# Mutating a minibinder against a fungal thioredoxin

The surface that the binder covered centred on an exposed β-strand of a thioredoxin from Fomitopsidaceae. Around this strand lay loops and helices carrying a mixture of aromatic and charged side chains. The binder, a 67-residue miniprotein, laid one of its own strands alongside it.

Target sequence: MTPVFRQSRPQVRSFHSTLRRDEIIKQANAETFRKAISNKDRTVIVDFYADWCQPCKVLAPVLEKVVKNPEMKTSTGTPVDLVTVNADEEADLAAEFDVRALPTVMAFREGKPVGKFAGAFPEADVRAFVERV

Starting binder sequence: QIEALKEKADEINERYADKAFELSVSLREGGHIYFGLILFEVDEELERLFNEALDEFIEFFEEVMAQ

Predicted structure:
Amino acid sequence: MTPVFRQSRPQVRSFHSTLRRDEIIKQANAETFRKAISNKDRTVIVDFYADWCQPCKVLAPVLEKVVKNPEMKTSTGTPVDLVTVNADEEADLAAEFDVRALPTVMAFREGKPVGKFAGAFPEADVRAFVERV
Amino acid sequence: QIEALKEKADEINERYADKAFELSVSLREGGHIYFGLILFEVDEELERLFNEALDEFIEFFEEVMAQ
Repeated sequence: MTPVFRQSRPQVRSFHSTLRRDEIIKQANAETFRKAISNKDRTVIVDFYADWCQPCKVLAPVLEKVVKNPEMKTSTGTPVDLVTVNADEEADLAAEFDVRALPTVMAFREGKPVGKFAGAFPEADVRAFVERV
Repeated sequence: QIEALKEKADEINERYADKAFELSVSLREGGHIYFGLILFEVDEELERLFNEALDEFIEFFEEVMAQ
């Protein structure tokens, strides 16, 4: 009895949407922040907050909802991630980016700011901001 | 108090009408006063002007709320 050996070489392209992730990093330290914003393929939305800031608590769930929307695209078509930074814990970061009011949200692309807002906005305005950066 | 803040916001918005930012003031549930300033383009001059407008409004806000 001679066993017949069959070989198959499936050509599988495993392109997946890892470059279009809705990554959310909460309470980032400076190392995590700098690594996140230097990404060349995505736009990173950074939320500077503090625990005593009530408008920050209103904005946070709105930002999460907007970033988690799989149809969310910037003006350049990049996917978006969310990073949150506690401004009291990371005072040097807040000072470096001249955060003067909370919440302050900044959009980064390739390590550079491409948009900014201070204050809490309703969901429609946050979506418009992301779509325009 | 809210009317004075809105008048200040209008003054600032008129001063920077050609810039890529806008200051808004609203009264939210619970009687909290919220304000926000948004910038859609970032360069050194626009960020400087953004910070000047924000600082001016914050100083006025603090003066109004201290009364």

The binder's second strand paired with the target through backbone hydrogen bonds from L37 to target A118 and from L39 to target K116. Its second helix reached toward target D98, R100 and K116.

All structures were computed, and every change in binding reflects how a structure prediction model rated the variant's interface, not a measurement. Each step mutated the parent sequence, meaning the best design up to that point, and was compared with it.

## Step 1: L37R/L39W

Binder L37 and L39 provided the strand pairing, and L39 also rested against target K116. With arginine and tryptophan in their places, the model judged binding less likely and could not position the binder reliably. A buried charge or an oversized ring may have disturbed the pairing, but their effects could not be separated. The parent sequence was kept.

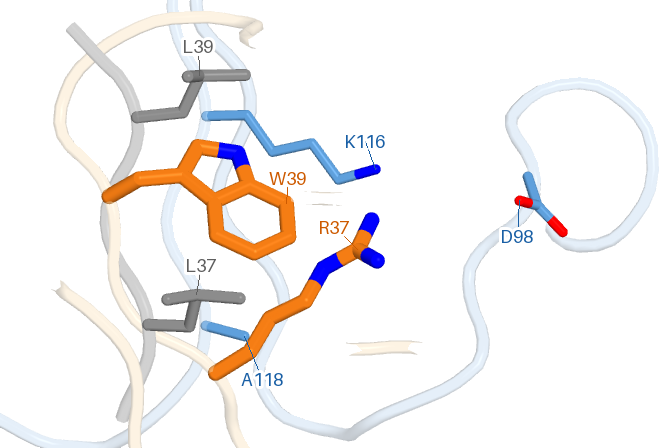
L37R/L39W near target D98, K116 and A118, with old side chains in gray, new ones in orange and target residues in blue. In every panel, a dashed line is a polar contact in that particular model; the text counts only contacts that most of the models share.

## Step 2: S24K/I38M

S24, on the binder's first strand, only grazed target F121, while I38 lay against target F117, F121 and F129. The double mutant was more likely to bind, by the model, and became the parent sequence. K24 leaned on F121 and formed a salt bridge with target D125. M38 kept the aromatic contacts and also reached D125. Both longer, flexible side chains plausibly suited a greasy patch with an acidic rim.

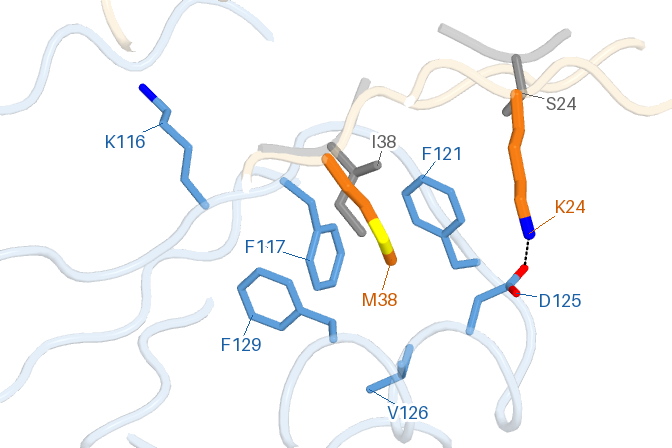
S24K/I38M beside target F117, F121, D125 and F129.

## Step 3: K24Y/F35M

Binder K24 contacted target F121 and D125, whereas F35, on the second strand, skimmed target A118, G119 and A120. Predicted binding became less likely, and the pair was discarded. M35 remained peripheral. Y24 still met F121 but lacked the charge to pair with D125, which may explain the decline.

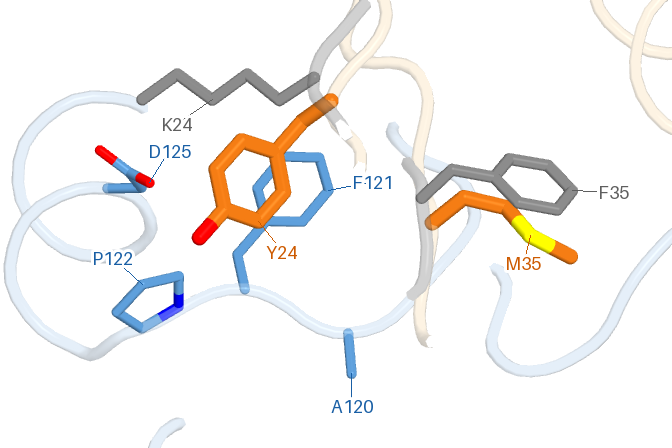
K24Y/F35M with target A120, F121, P122 and D125.

## Step 4: N51Q

In the binder's second helix, N51 hydrogen-bonded to target D98 and lay against target R100. Lengthening it to glutamine left the modelled likelihood of binding about the same, so asparagine stayed. Q51 still touched R100, but the hydrogen bond disappeared, as did the salt bridge from binder D55 to R100. These polar links apparently contributed little, perhaps because water competes for such groups.

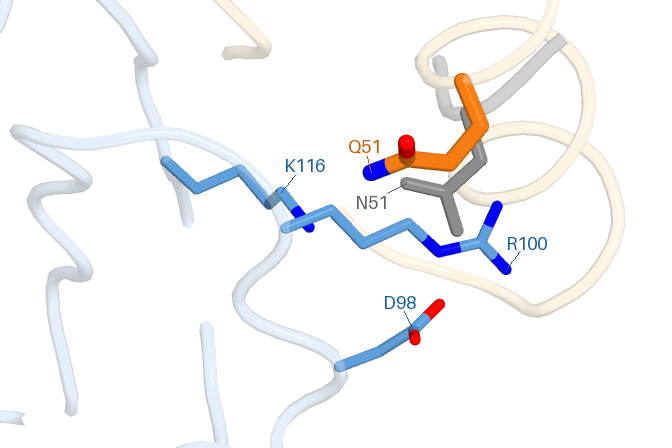
N51Q near target D98, R100 and K116.

## Step 5: K24Y/M38I

Binder K24 and M38 both contacted target D125 as well as the aromatic patch beside it. The model found this variant less likely to bind, and it was dropped. Y24 and I38 preserved the aromatic contacts, but neither engaged D125. This again suggested that the acidic rim mattered, without showing which mutation cost more.

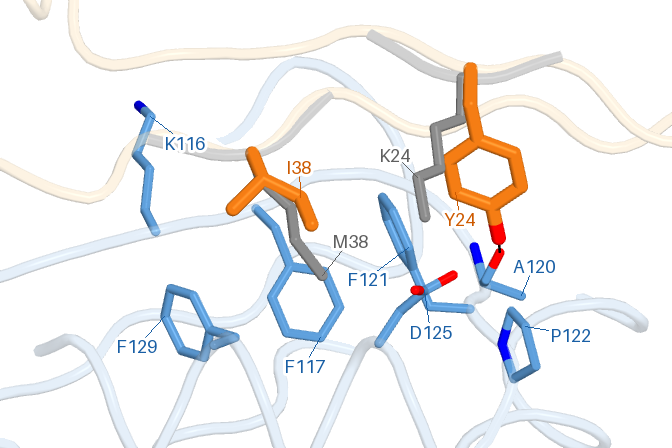
K24Y/M38I around target F117, F121, D125 and F129.

## Step 6: S26I/V42W

S26, on the binder's first strand, had no consistent contact with the target. V42, in the loop after the second strand, covered target P113, V114 and G115. Together the mutations made binding more likely in the model, and both were carried forward.

I26 settled against target F121 and P122, while W42 extended its coverage to target M106 and K116. Binder R28 gained a hydrogen bond to the backbone of target A120, and binder L39 lost its side-chain contact with K116. Burying more nonpolar surface at both ends of the strand pairing was a likely source of the gain.

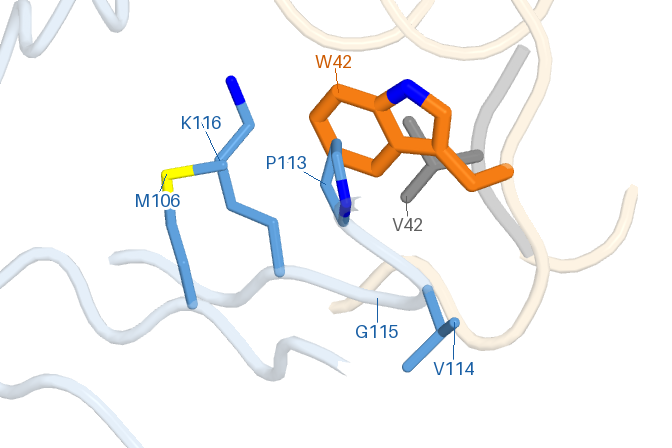
V42W against target M106, P113, V114, G115 and K116.

## Step 7: F50D/D55R

On the second helix, binder F50 covered target K116, F117 and A118, and D55 paired with target R100. The variant was far less likely to bind, according to the model, and was rejected.

D50 formed a salt bridge with K116 but gave up the ring's broad contact, and R55 found no stable partner. Binder L39 regained contact with K116, but the hydrogen bonds from binder L37 to A118 and from N51 to target D98 were lost. Removing a hydrophobic support and placing a positive charge near R100 could both have contributed.

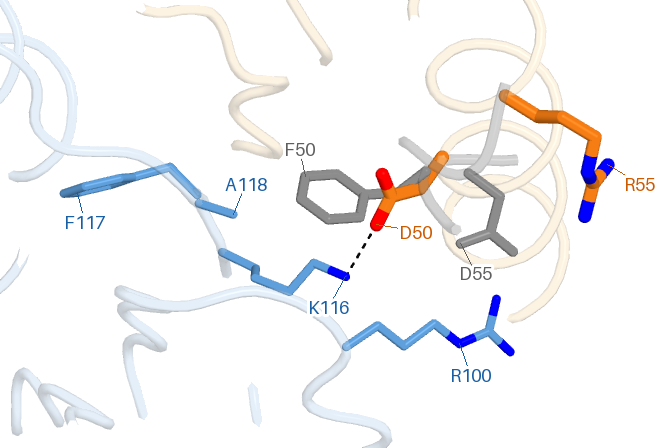
F50D/D55R near target R100, K116, F117 and A118.

## Step 8: W42L

Binder W42 spanned target M106 and the stretch from P113 to K116. Leucine lowered the predicted chance of binding, so tryptophan remained. L42 covered the same stretch but missed M106, and binder R28 lost its hydrogen bond to target A120. This single mutation showed that the model preferred tryptophan here, probably for its broad, flat ring.

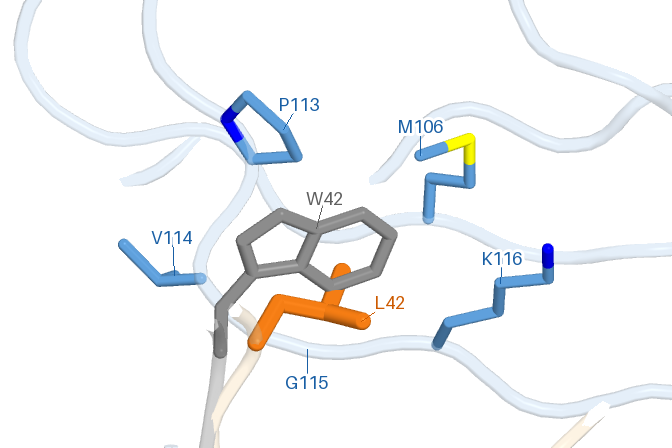
W42L beside target M106 and P113 through K116.

## Step 9: E41I/L54D

Binder E41, in the loop, made only glancing contact with target V114, while L54, in the second helix, rested on target A118. By the model, binding became far less likely, and no dependable arrangement of the complex emerged. A carboxylate on the helix's nonpolar contact face was a plausible cause, although E41I could not be excluded. Neither mutation was kept.

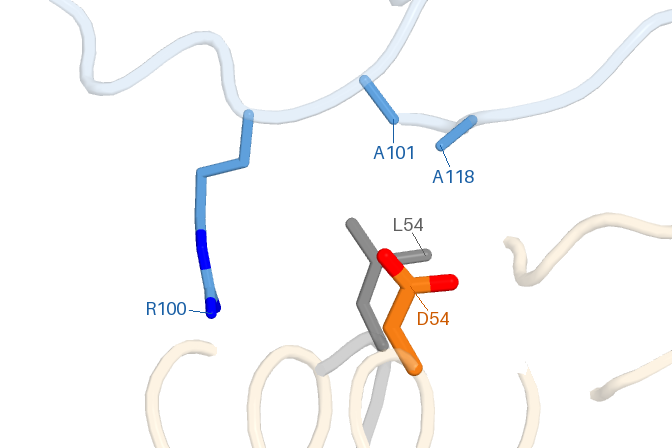
L54D with target R100, A101 and A118.

## Step 10: L39Y

Binder L39 now engaged target K116 through its backbone hydrogen bond. Tyrosine made the design far less likely to bind in the prediction, leaving its placement uncertain, and was discarded. Tyrosine has the same backbone groups as leucine, so the side chain presumably caused the trouble. As may have happened with tryptophan in step 1, the ring perhaps crowded the paired strands or the binder's own core.

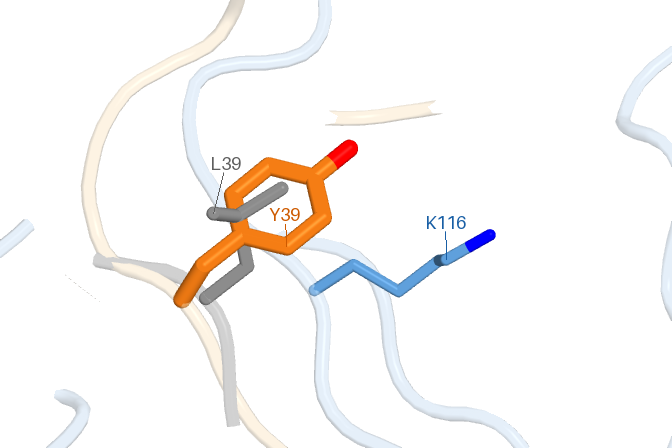
L39Y next to target K116.

## Step 11: F40P

F40, just past the binder's second strand, lay against F129 and R132 of the target's last helix. With proline, the model rated the binder far more likely to bind, and this variant became the parent sequence.

P40 retained only the R132 contact. Elsewhere, binder Y34 gained contact with target V58, and N51 hydrogen-bonded to target K116. These small shifts did not readily explain so large a gain. Proline restricts backbone rotation, so it may have held the loop in a shape that fitted the target.

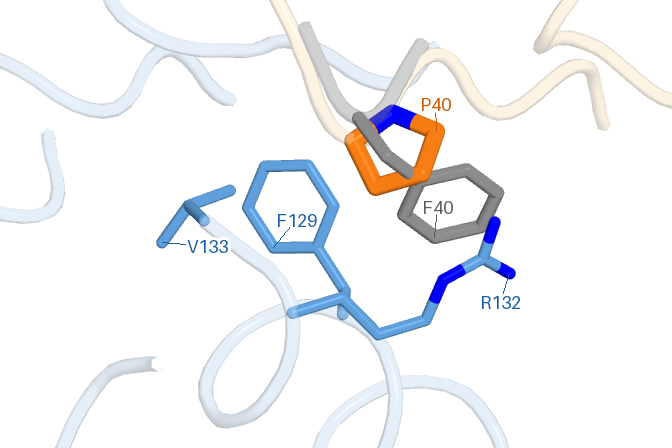
F40P near target F129, R132 and V133.

## Step 12: E47W

Binder E47, in the second helix, lay along target K116 and formed a salt bridge with it, despite the nearby negative charge of target D98. The tryptophan variant was less likely to bind, by the model, and was set aside.

W47 covered target M106, P113, G115 and K116, while binder W42 lost M106 and G115, and Y34 lost target A120. New contacts from binder P40 to target F129 and from E41 to the backbone of target V114 did not compensate. The tryptophans seemed to compete for one surface, and the salt bridge was gone too.

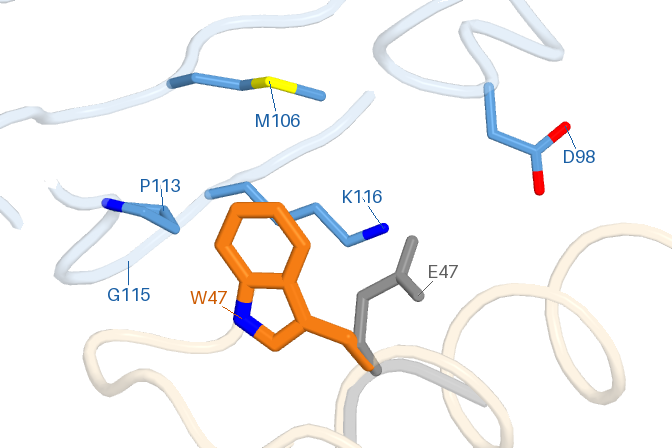
E47W among target D98, M106, P113, G115 and K116.

## Step 13: I26S/L39D

Binder I26 touched target F121, and L39 was paired with the backbone of target K116. The predicted likelihood of binding fell sharply, with no trustworthy placement of the binder, so the parent sequence stood. Serine had been tolerated at position 26 in earlier designs, which cast more suspicion on D39. Aspartate favors strands poorly and is costly to bury.

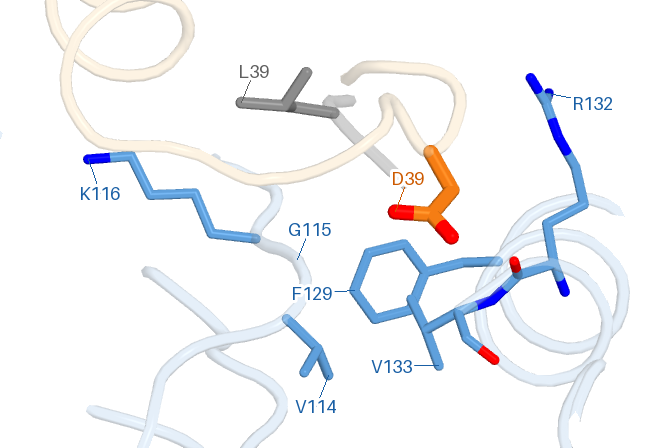
L39D, with the variant overlaid on the parent's pose, near target V114, G115, K116 and F129.

## Step 14: L39V

Binder L39, hydrogen-bonded to the backbone of target K116, was shortened to valine. The model considered binding about as likely as before, and leucine was retained.

V39 preserved the backbone bond, and binder P40 picked up target F129. Binder W42 lost target M106, and E47 and N51 lost their polar links to K116, so none of those contacts appeared indispensable. Valine's tolerance fitted the idea that position 39 needed a modest aliphatic side chain suited to a strand.

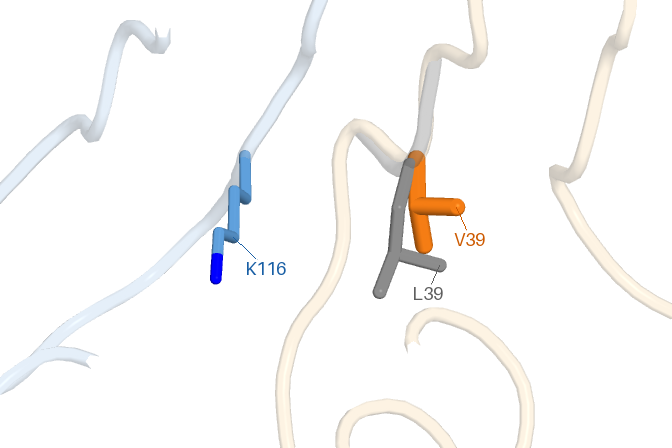
L39V next to target K116.

## Step 15: F35Y/E41R

Both binder residues were peripheral: F35 brushed target A118, G119 and A120, and E41 brushed target V114 and G115. Binding was less likely in the model, and the mutations were not adopted. Y35 and R41 stayed equally marginal, while binder P40 gained target F129. The contacts did not account for the decline.

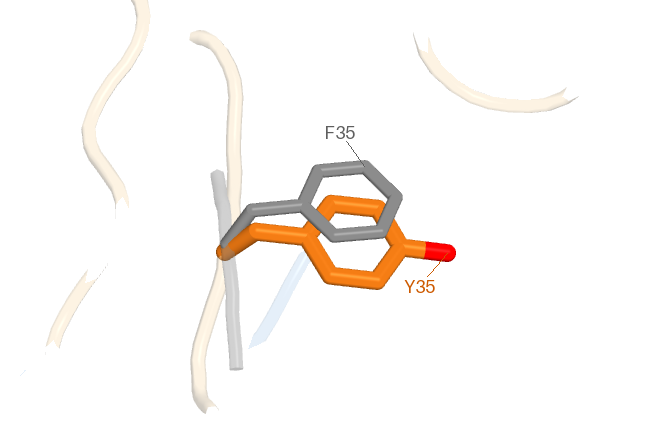
F35Y, with no target residue close enough to be drawn.

## Step 16: R28Y/F35E

R28, on the binder's first strand, by now only skirted target V58, A120, F121 and P122, and F35 still grazed target A118 through A120. The model found the pair far less likely to bind, and it was discarded.

Yet Y28 lay against V58 and F121 and hydrogen-bonded to the backbone of A120 and F121. Binder I26 gained P122, P40 gained target F129, and E35 remained marginal. The contacts therefore offered no explanation. Every variant that replaced F35 fared worse, hinting at a role in the binder's own fold, but it was never mutated alone.

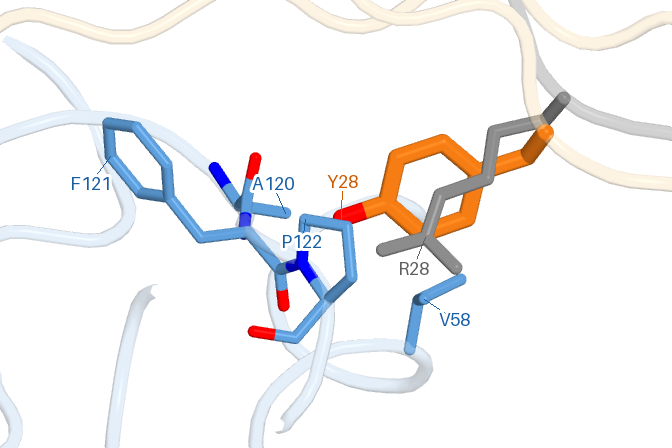
R28Y beside target V58, A120, F121 and P122.

## Step 17: E22Y

E22, on the binder's first strand, made no lasting contact with the target. Tyrosine raised the modelled likelihood of binding and entered the parent sequence. Its ring met target F121 and it hydrogen-bonded to target D125, although binder Y34 lost target A120. An aromatic ring with a polar tip probably suited this boundary, and removing a negative charge near D125 may also have helped.

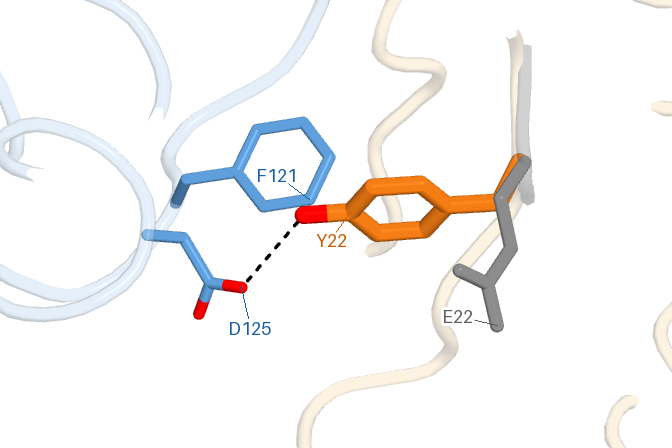
E22Y with target F121 and D125.

## Step 18: W42Y/E47D

Binder W42 covered target M106 and P113 through K116, and E47 lay along K116 in a salt bridge. The variant was neither more nor less likely to bind, by the model, so the parent sequence was unchanged.

Y42 missed M106 but covered the rest, D47 kept the salt bridge, and binder F50 gained target A118. Since leucine had also missed M106 and fared worse, an aromatic ring may have mattered more than that contact, although E47D could have masked a loss.

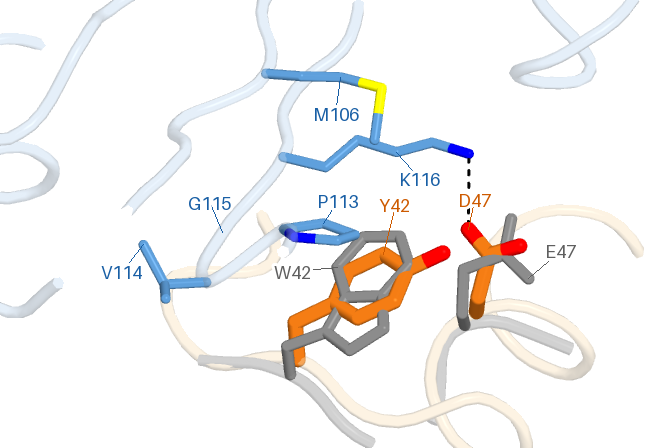
W42Y/E47D near target M106 and P113 through K116.

## Step 19: M38L/D55N

Binder M38 contacted target F117, F121, D125 and F129, while D55 formed a salt bridge with target R100. The model predicted that this variant was less likely to bind, and it was rejected.

L38 kept the same neighbours, but N55 hardly reached R100. Binder Y22 lost F121, and E47 no longer lay along target K116. The lost charge or leucine's branched shape could have been responsible, though the salt bridge had vanished in step 4 at no evident cost.

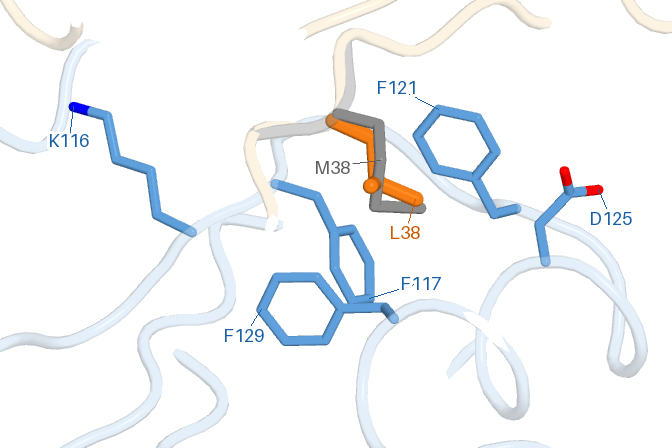
M38L against target K116, F117, F121, D125 and F129.

## The resulting design

The best design came from step 17 and carried E22Y/S24K/S26I/I38M/F40P/V42W. By the model, it was far more likely to bind than the starting sequence, and its interface was predicted with confidence.

Final binder sequence: QIEALKEKADEINERYADKAFYLKVILREGGHIYFGLMLPEWDEELERLFNEALDEFIEFFEEVMAQ

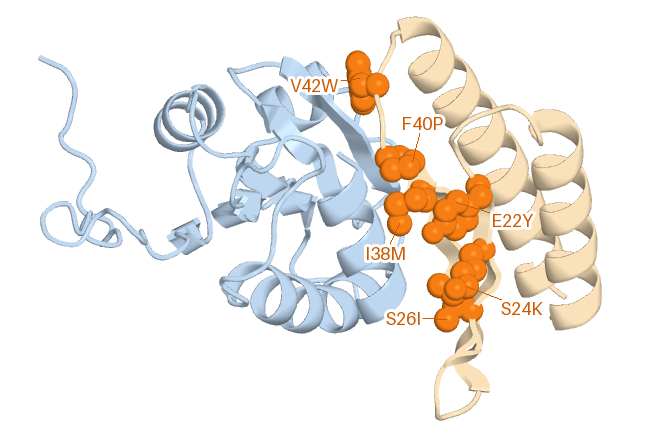
The whole final complex, with the target in pale blue, the binder in pale orange and side chains that differ from the start as orange spheres.

## What the predictions favored on this surface

The predictions favored a binder strand paired with target K116 and A118 through L37 and L39. Position 39 accepted leucine or valine, whereas variants with an aromatic or acidic residue there lost a reliable pose. Proline at binder position 40, beside target R132, gave the largest gain from a single mutation.

At one end, the target's aromatic patch of F117, F121 and F129 favored nonpolar cover, with polar partners for neighbouring D125. Binder Y22, K24, I26 and M38 supplied this combination, though only Y22 was tested alone. At the other end, target P113 through K116 favored a broad aromatic ring at binder position 42. Binder Y34 added contact with target P55 and V58.

On the second helix, the favored designs kept hydrophobic F50 and L54 over the target strand, with acidic residues at 47 and 55 facing target K116 and R100, although individual polar links were sometimes dispensable. The predictions argued against a second tryptophan at 47 and, from paired mutations only, against acids at 50 or 54, arginine at 37 or 55, and replacing F35. Additional contacts alone did not reliably make a design more likely to bind in the model.